The target is the DUF6924 domain-containing protein from Gordonia polyisoprenivorans.

Target sequence: MRNLDVENEGIPAVVRTDFTANETWHQVKDLITEGAEDDLAALDDDPPELFIFVDDREYNGATTDELRHAVPDGVYQAVVFAADATTFSSPERDIVAVHIRTGQTLRLLPELAFVMSNNLFQGNLGFDEMMEFSTDGIYR

Starting nanobody, numbered sequentially rather than by an antibody scheme: QVQLQESGGGLVQPGGSLRLSCAASGSIAFFLSMGWYRQPPGKQREWVATIKILGGTTYADSVKGRFAISRDNAKNTVYLQMNDLKPEDTAVYYCNAKLVRRESWGQGTQVTVSS

Co-folded model of the target and the binder:
Amino acid sequence: MRNLDVENEGIPAVVRTDFTANETWHQVKDLITEGAEDDLAALDDDPPELFIFVDDREYNGATTDELRHAVPDGVYQAVVFAADATTFSSPERDIVAVHIRTGQTLRLLPELAFVMSNNLFQGNLGFDEMMEFSTDGIYR
Amino acid sequence: QVQLQESGGGLVQPGGSLRLSCAASGSIAFFLSMGWYRQPPGKQREWVATIKILGGTTYADSVKGRFAISRDNAKNTVYLQMNDLKPEDTAVYYCNAKLVRRESWGQGTQVTVSS
């Protein structure tokens, strides 16, 4: 499995790991984008790229451990996200976040992906704190 | 469950100012947005202002230019600075914290604008 095309600038990847339904993948991307758009639109600026969406069959069935090790050596990133088989079967379309340093995981609603990545990148919250807030195992 | 408690309400003359505070029992950084709503006497609760995690703010037309919402993540507190107050701003003001499917509300603080 080749390395993810991510860099030190804090733009995390959202990796597709289930290839059974393109419409579902597009829905997940739309939900992630909508969750961030309201926040950026209020700034009246040219919005930056917030996520790298990885739609490559090479990652079909990739595990969270494989994904965190696909981050290139020397690249600092707090988290990688995956849309996995559970995402594709779940009505909520919950995705999984993988904490790159520790391998801990937390599921979340796609609309919260930017809130999570921004807080982790800025150091406002730790991954453990987000897990504790999410007592049912899903940050909703 | 994060609990929200408003403070800073009171009686003020038209043209005056007040600053409302909303203290949270836990981190406000978890929420998709924080906001203020108000319920005027005999009317339904109405939206006033919202602040998002990057600091983007939006306001109801009736308060735009007079009210300013802000947040302090270190103190887990959201503020509403209210300037140039008018009798129609008289209401109970509520703090609100939103996730995707869930939201939390404070108990409210009374603001009365009267001579």

None of these binders has been made or tested, so every structure and binding effect is a prediction.

Q: K52T would impair the nanobody's recognition of the target. True?

A: Not true; predicted recognition stays steady. In CDR2, K52 rests against target D38 and D39. Threonine keeps both contacts and adds a hydrogen bond to D39, which suggests that a positive charge is dispensable here. The starting design remains the current lead.

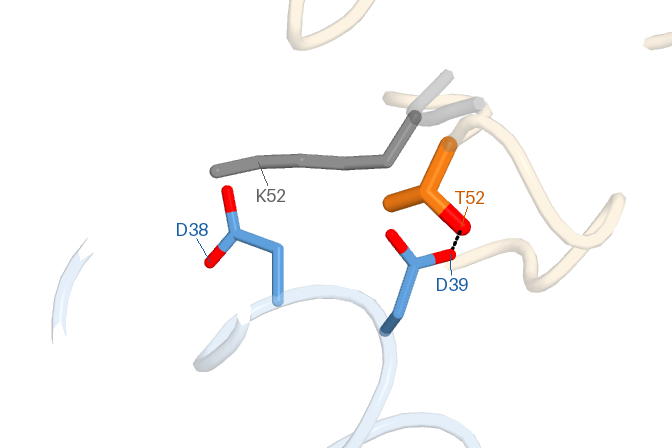
K52T beside target D38 and D39, with the old side chain gray, the new one orange and target residues blue. Dashes in these pictures mark polar contacts in a single prediction; the discussion ignores those that don't recur across predictions.

Q: Were the binder to carry F30P+I53F+G56R, how would it fare against the current lead?

A: Likely worse. F30 in CDR1 nestles among target L125, E129, M130 and F133. In CDR2, I53 touches target V115, while G56 grazes D39, A42 and L43. The variant has no reliable pose, and this round cannot assign blame to any one mutation.

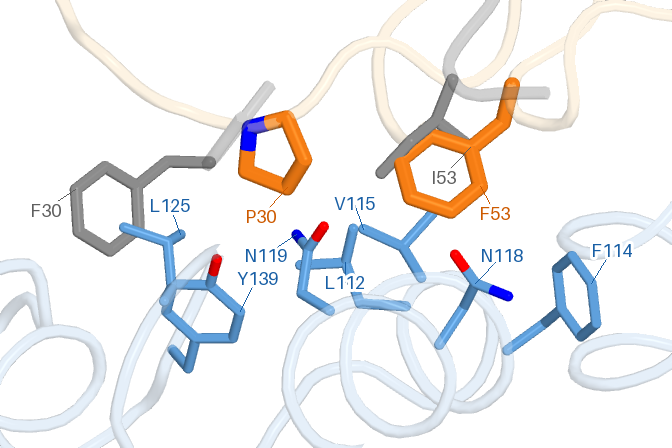
F30P and I53F, with target residues including V115, L125 and Y139.

Q: Is A29F+F30P+I53F an upgrade for binding?

A: No, it is predicted to be a large downgrade. A29 in CDR1 touches target L125 and hydrogen-bonds through its backbone to N119. The new contacts are uncertain. F30P and I53F recur from the previous round, making them suspects without separating their effects.

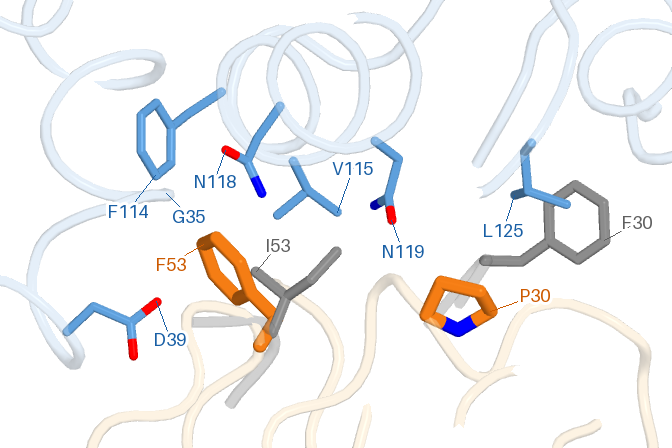
I53F and F30P, with target residues including F114, V115 and L125.

Q: Does F30P alone strengthen binding?

A: No, predicted binding gets far weaker, and no trustworthy pose emerges. Besides its largely hydrophobic packing, F30 makes a backbone hydrogen bond to target Y139. Proline removes the aromatic ring and constrains the backbone, plausibly disturbing both. The contacts do not explain why the second round's combination suffers less.

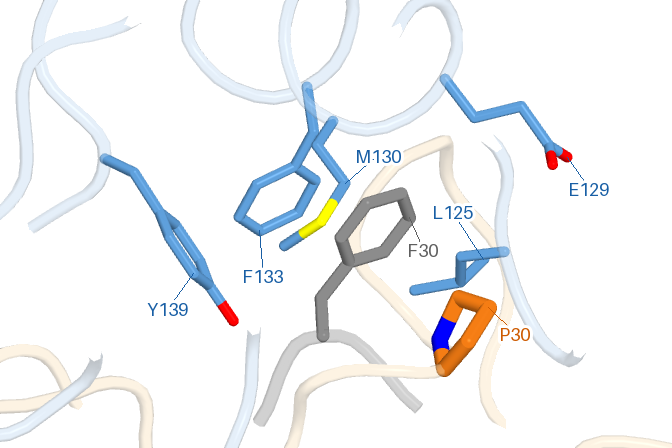
F30P laid onto the earlier design's pose, near target L125, M130, F133 and Y139.

Q: L54Y+G55R+G56N would impair recognition. True?

A: True, modelled recognition is severely impaired. In CDR2, L54 lies against target D39 and F114, with a backbone hydrogen bond to D39, which both glycines brush. Larger residues may crowd or reshape this loop, though no dependable pose shows how.

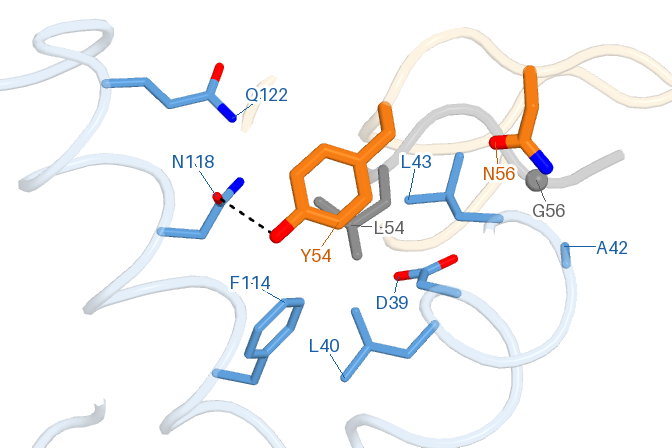
L54Y and G56N, with target residues including D39, A42 and F114.

Q: How would a binder carrying F30M+I53S+L54P compare with the current lead?

A: Likely far worse. Together these mutations replace the ring facing target F133, put a polar group opposite V115 and constrain the loop beside F114. Any of them could matter, and the variant cannot be placed with confidence.

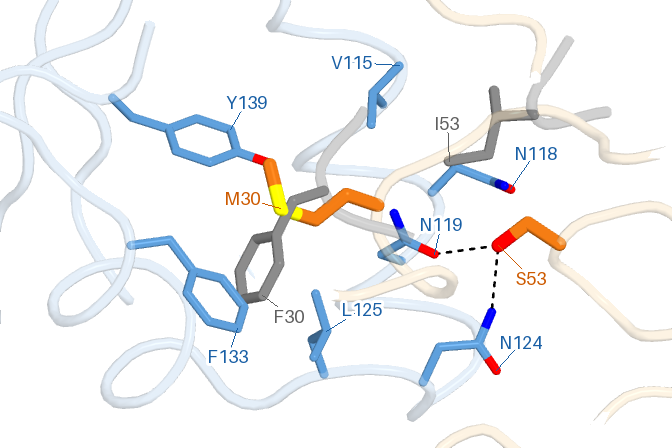
F30M and I53S, with target residues including V115, L125 and F133.

Q: Is V100N an upgrade over the current lead?

A: No, it is a steep predicted downgrade. V100 in CDR3 sits against target L109, E111 and L112, and its backbone hydrogen-bonds with that of target R140. The new pose is unresolved, but a polar amide probably suits this leucine-lined patch poorly.

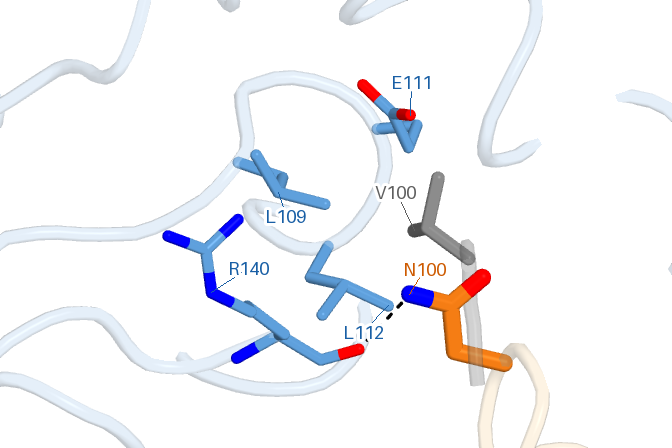
V100N with target L109, E111, L112 and R140.

Q: Does G56R alone strengthen binding?

A: No, computed binding stays about the same. Glycine skims target D39, A42 and L43, and arginine only skims D38, D39 and A41. No salt bridge appears, so merely bringing a positive charge near acids seems insufficient. The mutation is not kept.

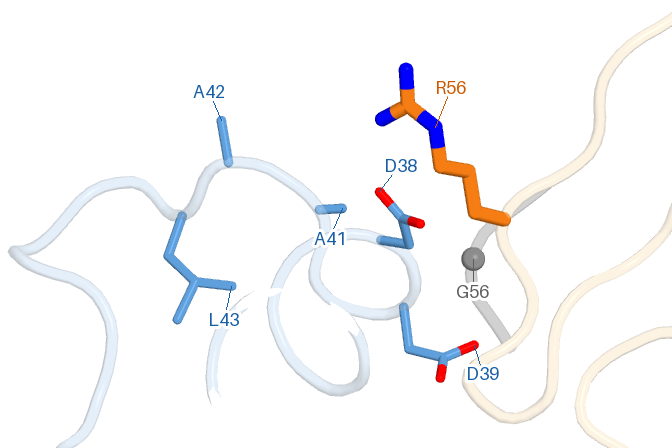
G56R with target D38, D39, A41, A42 and L43.

Q: L54V+G56S+V100I would impair recognition. True?

A: True, predicted recognition falls sharply, leaving no reliable pose. The swaps look mild, yet they alter side-chain shape against target F114 and the L109 and L112 patch, and remove a flexible glycine. Fit may matter as much as hydrophobicity, although no mutation is isolated.

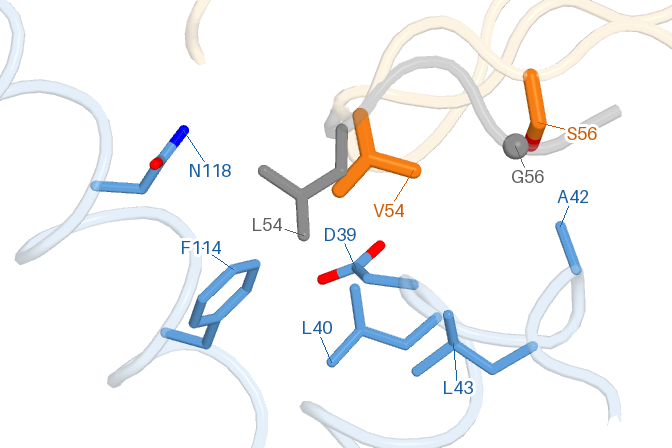
L54V and G56S, with target residues including D39, A42 and F114.

Q: Were the binder to carry R101P, how would it fare?

A: Likely far worse than the current lead. R101 in CDR3 leans on target L109, and proline's contacts cannot be established. It may both forfeit that packing and distort the neighbouring backbone pairing between binder V100 and target R140.

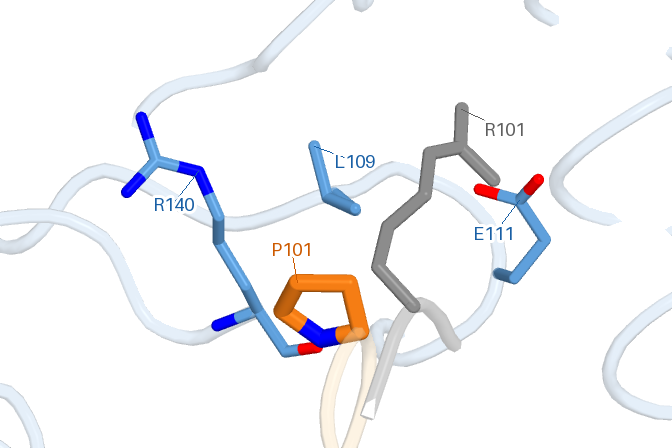
R101P laid onto the earlier design's pose, near target L109, E111 and R140.

Q: Is R102T an upgrade for binding?

A: No, it is a predicted downgrade. R102 in CDR3 only brushes target R140, and threonine makes no lasting contact. Elsewhere, binder F30 gains target Y139 but loses E129, and binder L99 loses target F133. This peripheral arginine may therefore help position the rest of the interface.

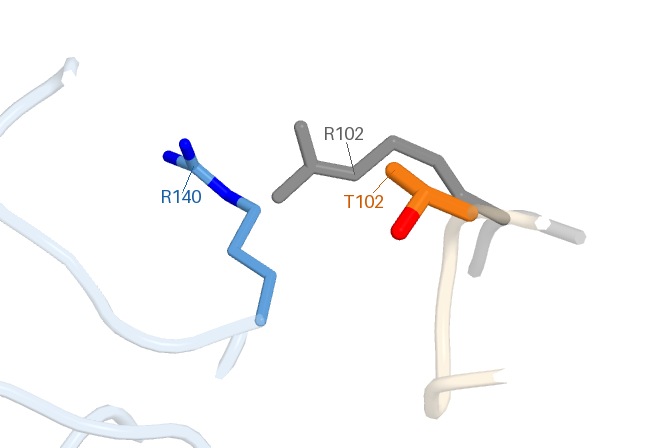
R102T with target R140.

Q: Does A29L+L54I+V100T strengthen binding?

A: No, binding is expected to be much weaker. The original residues meet target L125, F114 and the L109 and L112 patch, respectively, while their replacements have no dependable placement. Threonine's polarity echoes V100N, but the other mutations could also contribute.

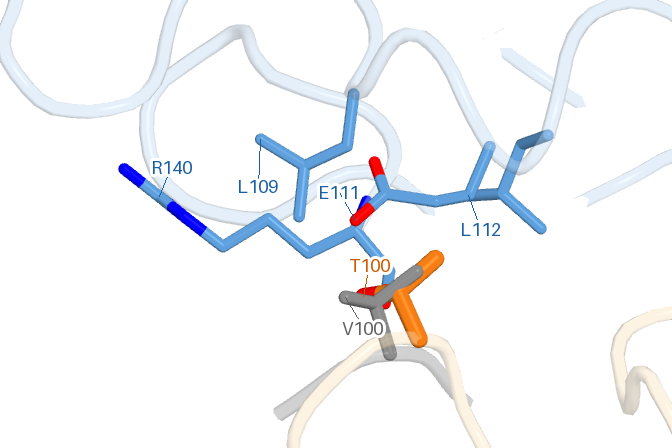
V100T with target L109, E111, L112 and R140.

Q: L32K would impair recognition. True?

A: Not true; predicted recognition improves greatly. L32 in CDR1 contacts target L112 and V115. Lysine keeps the L112 contact, forms a salt bridge with target D39 and hydrogen-bonds to the backbones of G35 and E111. Its carbon chain apparently preserves some packing while its charged tip finds oxygen partners. Binder L54 loses its hydrogen bond and packing with target D39, while binder L99 gains target Y139. The L32K variant becomes the current lead.

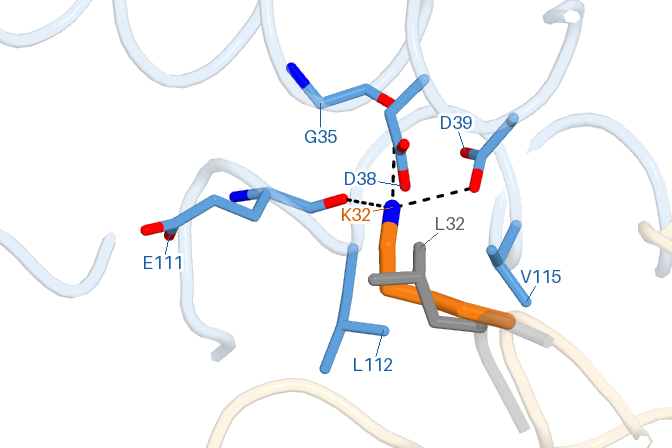
L32K with target G35, D38, D39, E111, L112 and V115.

Q: Were the current lead also to carry A29F+T58K+L99I, how would it fare?

A: Likely better. F29 keeps the backbone hydrogen bond to target N119 and extends its packing from L125 to N119 and N124. In CDR2, K58 settles against target A42, which threonine only grazes. In CDR3, I99 retains target F133 and R140 and trades Y139 for L112.

Other CDR2 contacts shift too. Binder L54 gains target V115 and N118, and binder G55 pairs backbones with target D39. Binder K52 loses a hydrogen bond to the target's D38 backbone, and binder I53 leaves target D39 and F114. Broader packing may explain the gain, but no single mutation can take credit. All three join the current lead.

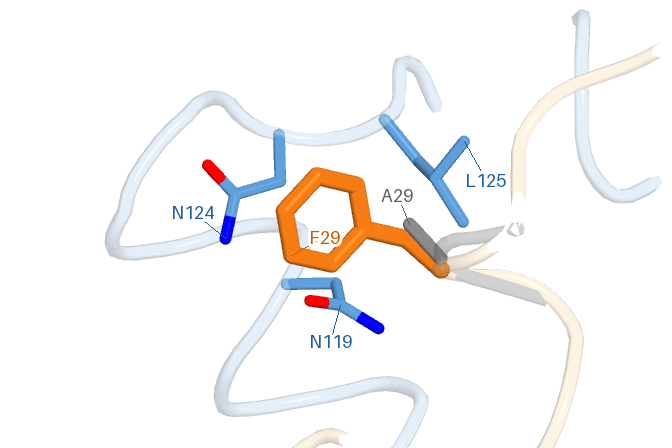
A29F with target N119, N124 and L125.

Q: Is S27K+G56L+I99F an upgrade over the current lead?

A: No, it is a major predicted downgrade, with no reliable pose. S27 in CDR1 scarcely reaches target L125, G56 now pairs backbones with target A41, and I99 fits among target L112, F133 and R140. Added bulk at 56 or 99 could disrupt those arrangements, though the effects cannot be separated.

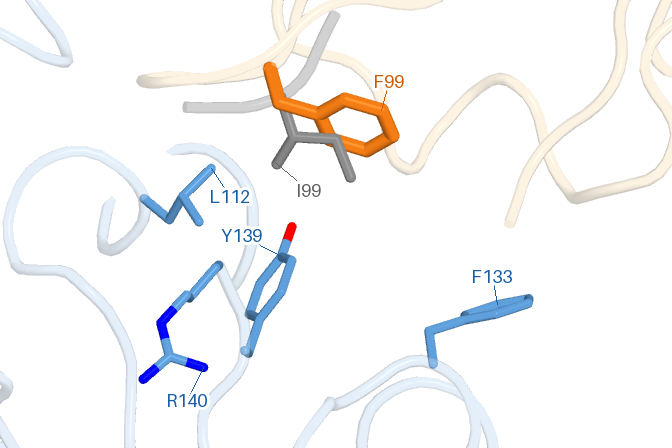
I99F with target L112, F133, Y139 and R140.

Q: Does F30Y strengthen binding?

A: No, modelled binding gets weaker. Tyrosine keeps the packing against target F133 and the backbone hydrogen bond to Y139. It adds packing on Y139 and hydrogen bonds to S134 and the F133 backbone, but abandons L125, E129 and M130. Binder I99 trades target F133 for Y139, and binder R102 gains a salt bridge with target D136. The new polar contacts apparently fail to repay the lost packing, so F30 stays.

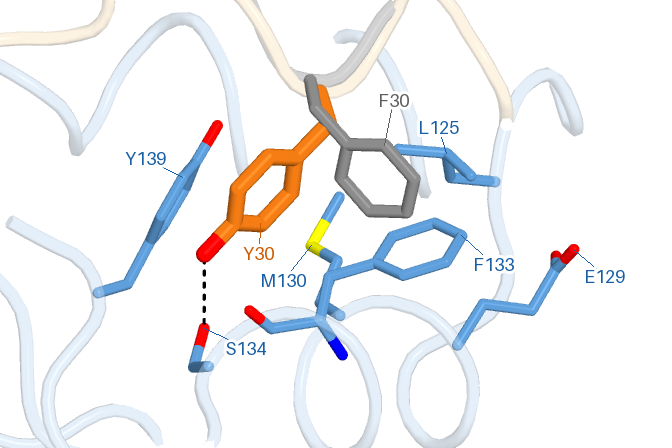
F30Y with target L125, E129, M130, F133, S134 and Y139.

The best design overall carries A29F+L32K+T58K+L99I, has a confidently modelled interface and is predicted to bind far better than the start.

Final sequence: QVQLQESGGGLVQPGGSLRLSCAASGSIFFFKSMGWYRQPPGKQREWVATIKILGGTKYADSVKGRFAISRDNAKNTVYLQMNDLKPEDTAVYYCNAKIVRRESWGQGTQVTVSS

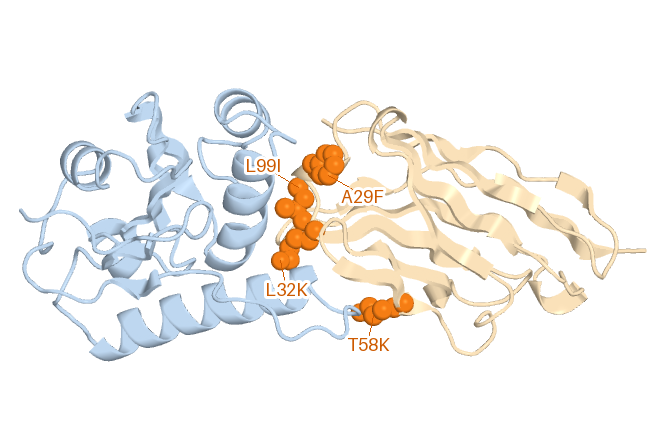
The whole final complex, with the target pale blue, the binder pale orange and side chains that differ from the start as orange spheres.

The predictions favor a binder that combines hydrophobic packing with a well-placed positive charge. The clearest gain is lysine at binder position 32, which in the final model forms salt bridges with target D38 and D39. Around it, they favor phenylalanine at 30 against target L125, M130 and F133, and valine at 100 against target L109 and L112. Arginines are worth keeping at 101, which ends up forming a salt bridge with target E92 and pairing backbones with R140, and at 102, which hydrogen-bonds to target T135.

Binder F29, K58 and I99 are favored as a group. Leucine at 54 and the backbone-bonding glycines at 55 and 56 suit the final pose, although 56, like 52, tolerates a substitution in the starting design. The predictions discourage proline at 30 or 101, tyrosine at 30, asparagine at 100 and threonine at 102, and every tried combination that replaces binder L54 fares far worse.